# Mutations in a nanobody directed at a bacterial response regulatory domain

The starting design is a nanobody of 117 residues, modelled against a bacterial response regulatory domain-containing protein.

Target: MSQKILVVDDCRLTREITRDMLDEAGFEVVTAECALSANPLIEASPPPDLILMDVVLPDVSGDRKARRMKSREVSRTIPVVLISTKPRDELRRLARQSGADGFLQKPLSRSLLLEEINRLLSS

Starting design: EVQLVESGGGLVQPGGSLTLSCAASGFTFRIPIMAWYRQAPGKKRELVAFIFDDGSPRYMDSVKGRFTISRDNAKNSVYLQMNSLRAEDTAVYYCAALIRGRSKDSWGQGTLVTVSS

Predicted starting complex, target first:
Amino acid sequence: MSQKILVVDDCRLTREITRDMLDEAGFEVVTAECALSANPLIEASPPPDLILMDVVLPDVSGDRKARRMKSREVSRTIPVVLISTKPRDELRRLARQSGADGFLQKPLSRSLLLEEINRLLSS
Amino acid sequence: EVQLVESGGGLVQPGGSLTLSCAASGFTFRIPIMAWYRQAPGKKRELVAFIFDDGSPRYMDSVKGRFTISRDNAKNSVYLQMNSLRAEDTAVYYCAALIRGRSKDSWGQGTLVTVSS
């Protein structure tokens, strides 16, 4: 069974690390480098089952992108996890304000990443 | 504050080999991920290889089969063995450390590798 995870991050190292963790866990991984280039992947058929969204992106911040996604019928139901090096309390606040479904601090831990994904995909 | 010191760069002939070293200090815990980047003149800095704290290495396609990354967790050091060097490997090589919960990525000053024909 292969669920699709979209990873949106402009840092090549982060994308490769995240891909490695998700590939090993059996997920299909697609990636985007910015909020705008993520749009065709978000709107794909089938859409991603979950999105890992970096807060710091070159065009539109990930929390603002998440807020826009939650306001649109085509993307509202896709779980979004915000990812950042920001302090945990700040990241929690950004997730709450944007309507994102979760958050994780960078660099990602394999166990914490998979735990959060499984939590959101099993609901 | 995390400090990173790269060493081992130099001039080498095509087909030759070099080992780069990077020592990390200024912290009290194991660094989860260490990486090597390189920057050739006039080009953007590019990822070369990275290694997890369990020693599992990963390589970008441009160096796979020629370079080997390894680490010594007791010394918080990472190494890059470069074999079969080519002119296009000429670059300043940078060590990077990704530290959980920190707001900054740390970079060293770099070490120059020149592969002259």

Numbering runs sequentially along each chain, without an antibody scheme. The binder sits mainly on a target helix. Its A35, Y37, L47, F50 and L98 gather around target L13, while its I33, F50 and F52 cover target I17. Binder M60 rests on target E16, and binder R58 forms a salt bridge with target D20. CDR3 hydrogen-bonds to the backbone of a target loop at K106 and P107.

However plausible, the structures and binding effects described here are all predicted, and none is measured. Each variant is compared with the working design, the best so far.

## R100P/S103D

In CDR3, R100 lies against target P107 and hydrogen-bonds to its backbone, while S103 grazes target T85. The variant comes out ahead in the prediction and becomes the working design. P100 has no lasting contact, but D103 meets target V56 and hydrogen-bonds to T85, and binder Y37 gains a hydrogen bond to the target's L13 backbone. These gains may outweigh the lost arginine contacts, though neither mutation can be credited alone.

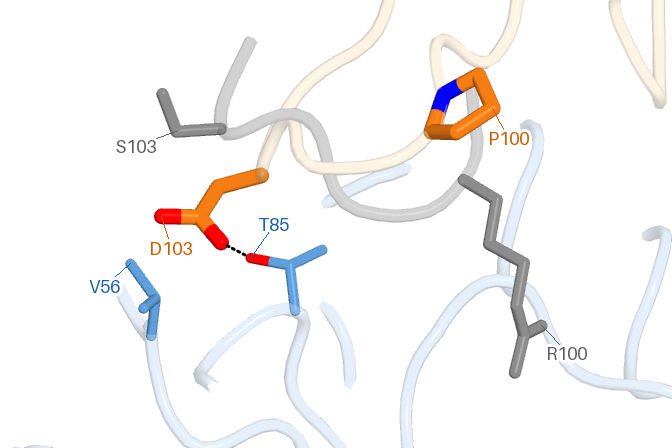
R100P/S103D near target V56 and T85, with the old binder laid onto the new pose, old side chains gray, new ones orange and target residues blue. Throughout, dashed lines are the polar contacts of just the one model drawn; some don't hold up in repeat predictions, and the text doesn't count them.

## P32L/G101R

In the working design, P32 of CDR1 rests on target P107, and G101 of CDR3 brushes target T85. The prediction puts this pair far behind. No reliable pose emerges, perhaps because one or both larger side chains crowd the target's loops.

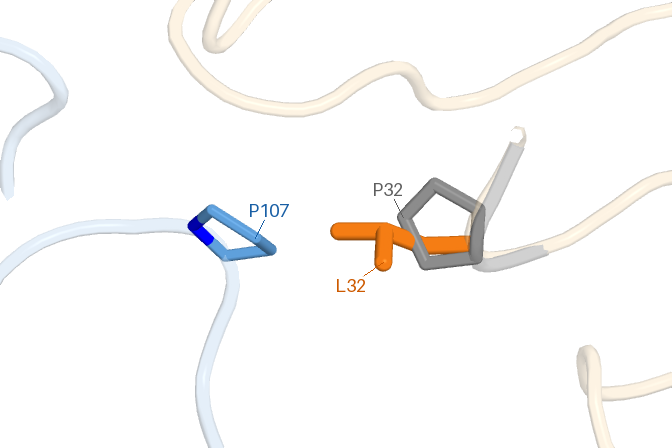
P32L beside target P107, with the variant laid onto the earlier pose.

## R30S

R30, in CDR1, has no persistent contact with the target. With serine, the prediction is about level, and the mutation is not retained. S30 also lacks a partner, suggesting that this side chain matters little. Binder R58 no longer lies near the like-charged target R110, without evident benefit.

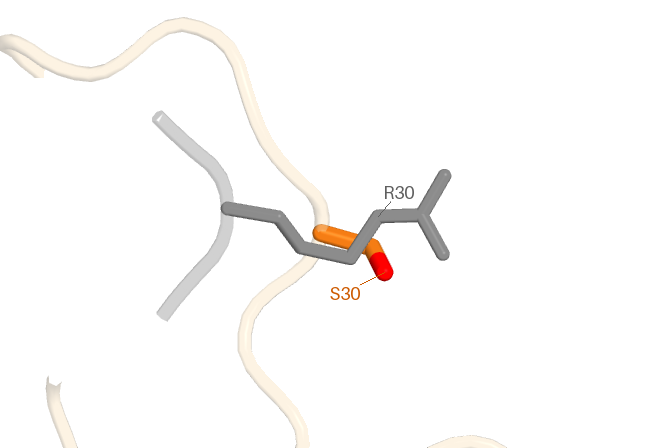
R30S, with no target residue near enough to draw.

## R58N/D105G

R58 in CDR2 pairs with target D20 but also lies near target R110, and D105 in CDR3 touches target L13. This variant falls behind in the prediction. N58 offers D20 only a hydrogen bond, and G105 has no stable contact. Binder F52 gains target M21, while binder I33 loses L13. Either the missing salt bridge or a looser CDR3 could be responsible.

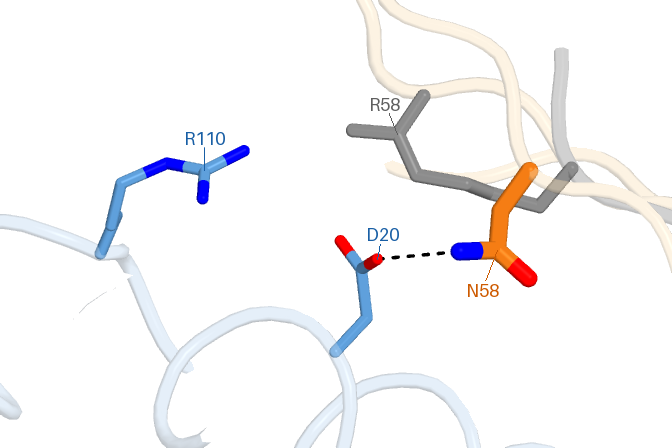
R58N with target D20 and R110.

## I33L/R102G

I33 in CDR1 lies against target L13 and I17, whereas R102 in CDR3 only skims target T85. The pair comes out far behind in the prediction and cannot be placed with confidence. Leucine's different branching may fit the helix poorly, or glycine may unsettle CDR3.

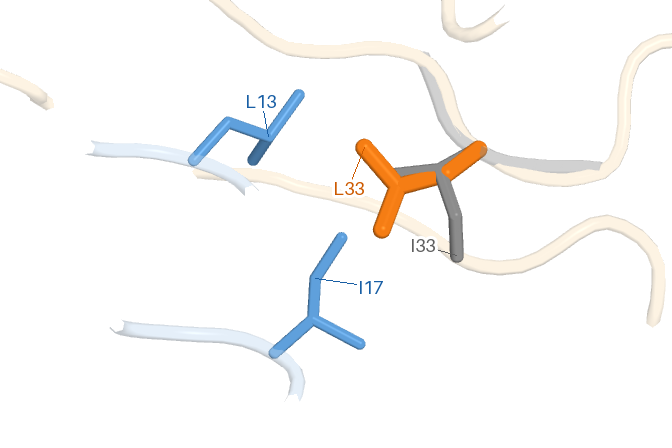
I33L near target L13 and I17, with the variant laid onto the earlier pose.

## G101N

G101, in marginal contact with target T85, is here mutated alone. Asparagine leaves the design behind in the prediction. It makes only glancing contacts with target Q105, K106 and P107. The loop may need glycine's small size or backbone freedom, which would also fit P32L/G101R.

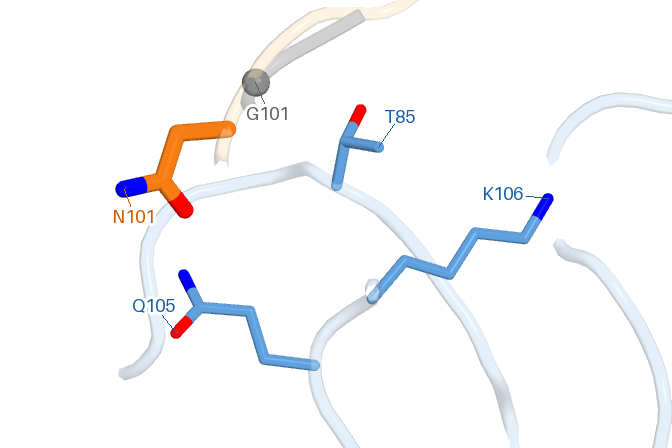
G101N with target T85, Q105 and K106.

## R102T/D103H

Binder R102 grazes target T85, while its neighbour D103 hydrogen-bonds to that residue and touches target V56. In the prediction, the variant trails the working design. Its pose is uncertain, so new contacts cannot explain the result, although losing the aspartate's hydrogen bond is a plausible cost.

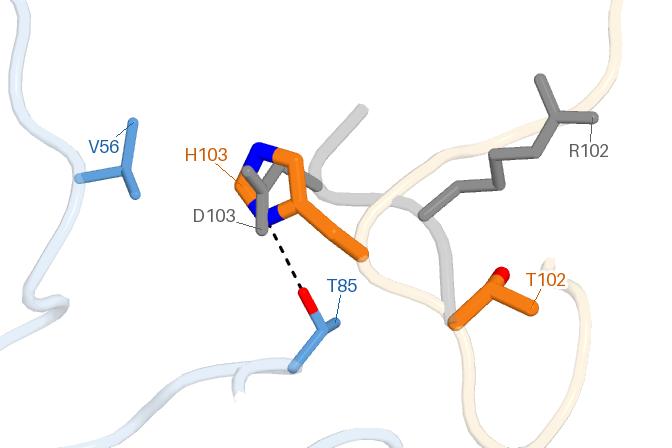
R102T/D103H with target V56 and T85.

## A35Y/F52H

A35 in CDR1 sits against target L13, and F52 in CDR2 against target I17. Together the mutations land far behind in the prediction, with no dependable pose. Tyrosine may be too large for alanine's space, and histidine is a more polar partner for I17, but the two effects cannot be separated.

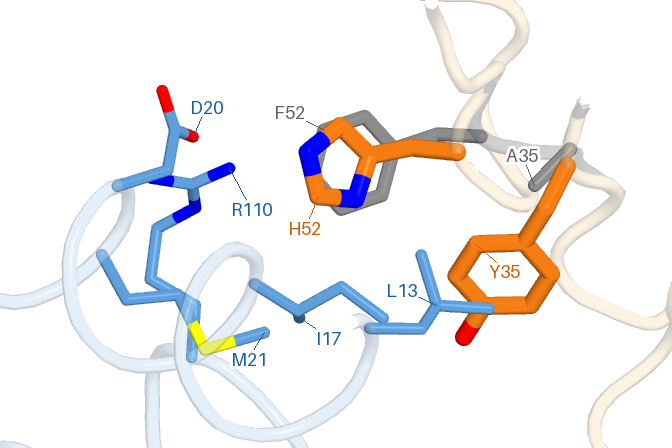
A35Y/F52H laid onto the earlier pose, with target L13, I17, D20, M21 and R110.

## P32S

Binder P32, which leans on target P107, now changes alone. The variant comes out far ahead in the prediction and becomes the working design. S32 itself has no steady partner, and binder I33 loses target L13. In CDR3, however, D103 gains a salt bridge with target K106, despite nearing the like-charged target D54, and D105 meets target C11. A small, less constrained residue may let the loops settle differently, in a way that bulky leucine might not.

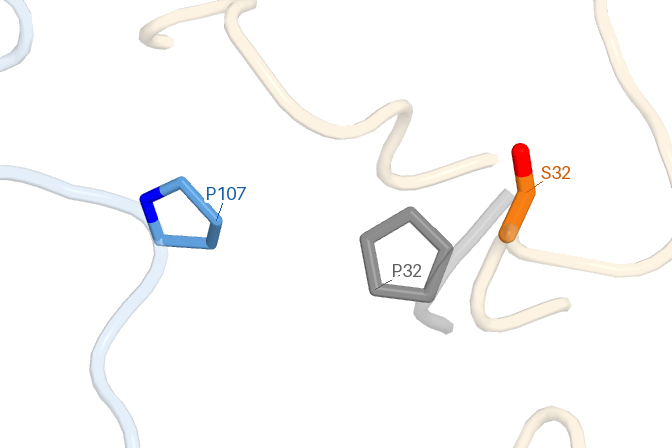
P32S beside target P107.

## F50L/F52V

In CDR2, F50 spans target L13, E16 and I17, and F52 covers target I17 and D20. Replacing both rings sends the design far behind in the prediction. No convincing pose remains, possibly because the smaller side chains cannot cover the helix as fully.

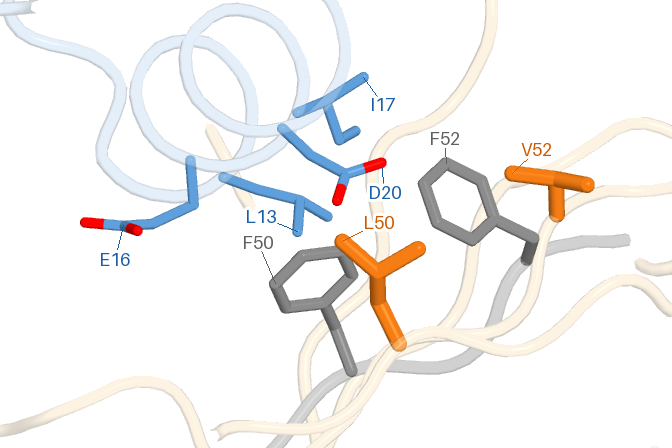
F50L/F52V with target L13, E16, I17 and D20.

## I31T/D105P

I31 in CDR1 has no regular target contact, and D105 in CDR3 touches target C11. The prediction places this variant ahead, and both mutations join the working design. T31 remains without a partner and P105 keeps the C11 contact, while binder M60 regains target E16 and binder Y37 loses target R12. Proline may stiffen CDR3 where glycine would loosen it, though a contribution from T31 cannot be excluded.

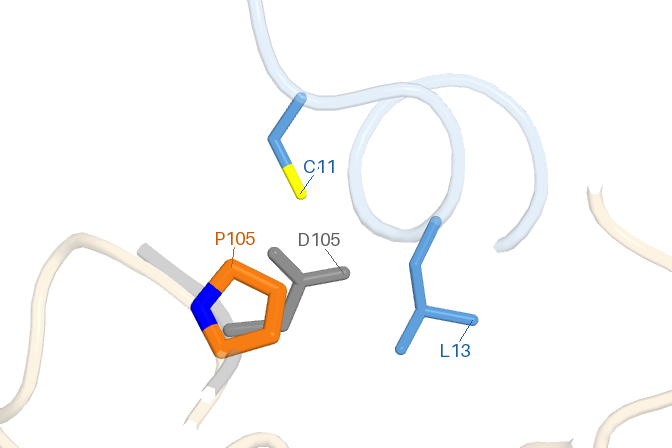
D105P with target C11 and L13.

## I33V/A35D

Binder I33 and A35 contact target I17 and L13, respectively. This combination finishes far behind in the prediction and yields no trustworthy pose. Burying a charge against leucine is probably costly, and the shorter valine may also reach I17 less well.

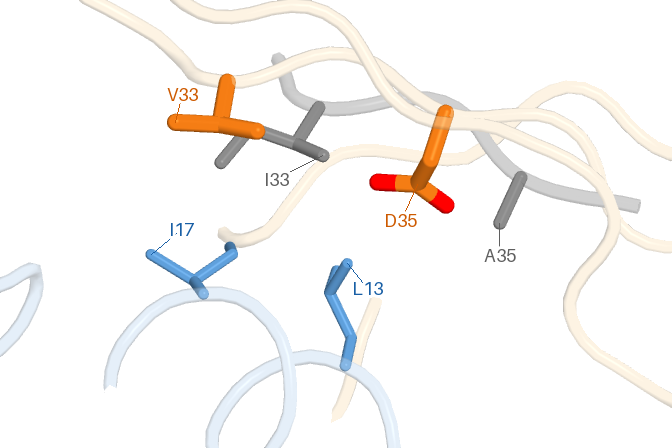
I33V/A35D with target L13 and I17.

## F52Y

Binder F52 lies over target I17 and D20. Adding a hydroxyl leaves the prediction essentially unchanged, so phenylalanine stays. Y52 keeps the I17 contact and hydrogen-bonds to D20, and binder R58 is no longer close to target R110. The new bond may only repay the cost of removing water from its partners.

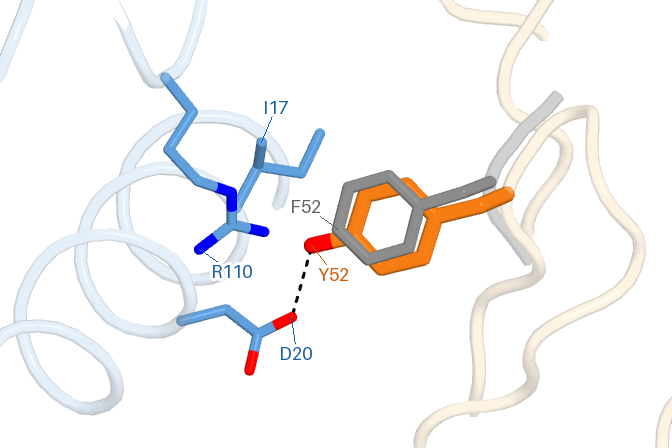
F52Y with target I17, D20 and R110.

## R58K/D103I

Both binder residues form salt bridges, R58 with target D20 and D103 with target K106. The variant drops far behind in the prediction. K58 preserves its bridge, but I103 merely rests on target T85, and binder K104 loses a salt bridge with target D10. These changes point to the lost CDR3 charge pairs, although the lysine mutation may share the cost.

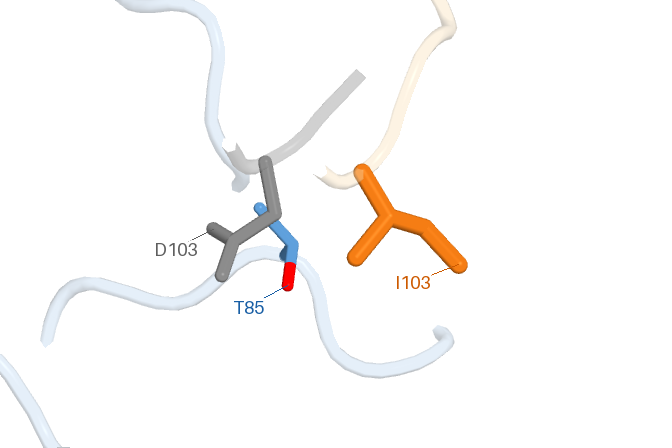
D103I beside target T85, with the old binder laid onto the new pose.

## F50Y

Binder F50 lies across target L13, E16 and I17. Tyrosine here comes out behind in the prediction. It keeps those contacts and adds a hydrogen bond to the E16 backbone, so the contacts alone do not explain the loss. The hydroxyl may be awkward to bury at this central position.

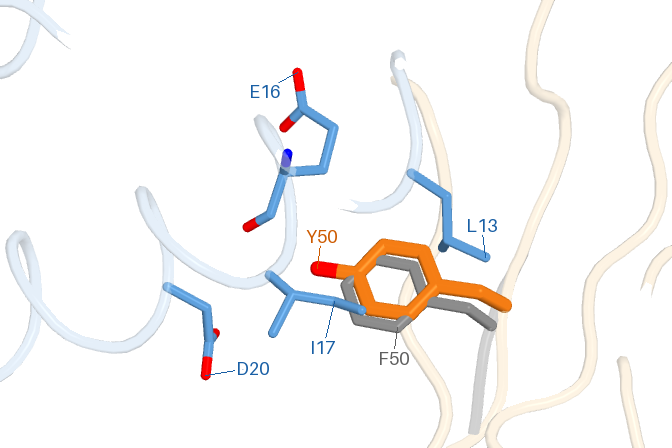
F50Y with target L13, E16, I17 and D20.

## A35Y/R102G

Binder A35 abuts target L13, and binder R102 lightly touches target T85. The prediction leaves this variant far behind, without a well-defined pose. Crowding at position 35 would agree with A35Y/F52H, but R102G also appears in another variant that falls far behind, and neither is tested alone.

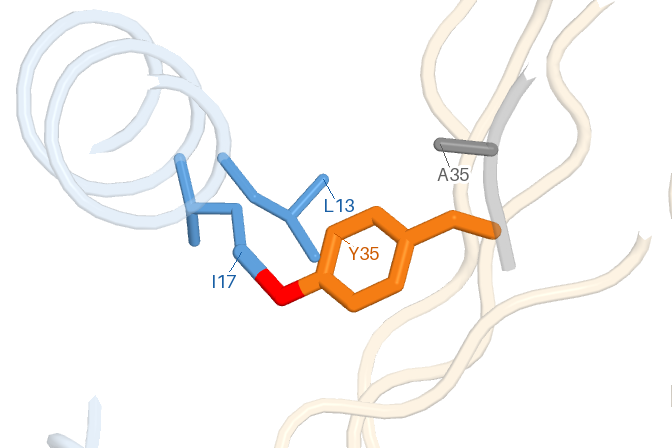
A35Y with target L13 and I17.

## The design carrying I31T/P32S/R100P/S103D/D105P

The best design overall combines these five mutations. It comes out far ahead of the start in the prediction, and its interface is modelled with confidence.

Final design: EVQLVESGGGLVQPGGSLTLSCAASGFTFRTSIMAWYRQAPGKKRELVAFIFDDGSPRYMDSVKGRFTISRDNAKNSVYLQMNSLRAEDTAVYYCAALIPGRDKPSWGQGTLVTVSS

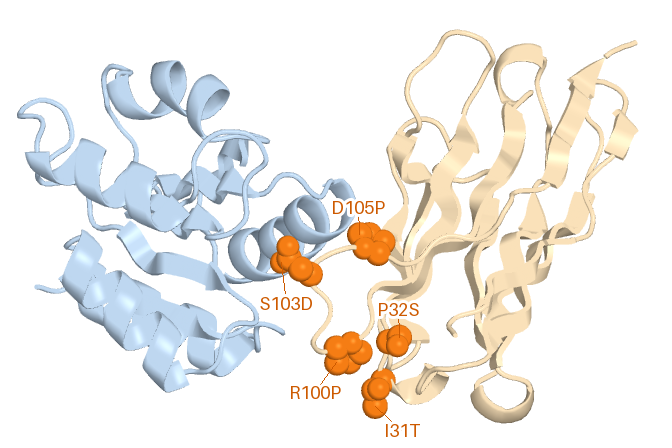
The final complex, with the target pale blue, the binder pale orange and side chains that differ from the start as orange spheres.

## What the predictions favor

The predictions favor a closely fitting hydrophobic surface over target L13 and I17, supplied by binder I33, A35, L47, F50, F52 and L98, with Y37 hydrogen-bonding to the L13 backbone. Position 50 prefers phenylalanine to tyrosine, whereas position 52 accepts either. Paired mutations argue against bulk or charge at 35, reshaping I33, or removing both aromatic rings.

Around this core, the favored design pairs charges: binder R58 with target D20, binder D103 with target K106, and binder K104 with target D10. Variants that break these pairs fall behind, although each carries two mutations.

The loops appear to matter through shape as well as contact. Single mutations support serine over proline at 32 and glycine over asparagine at 101, while the evidence for prolines at 100 and 105, and for keeping R102, comes only from pairs. Predicted binding is best served by keeping positions 32, 35 and 101 small and by preserving the aromatic cover and the surrounding salt bridges.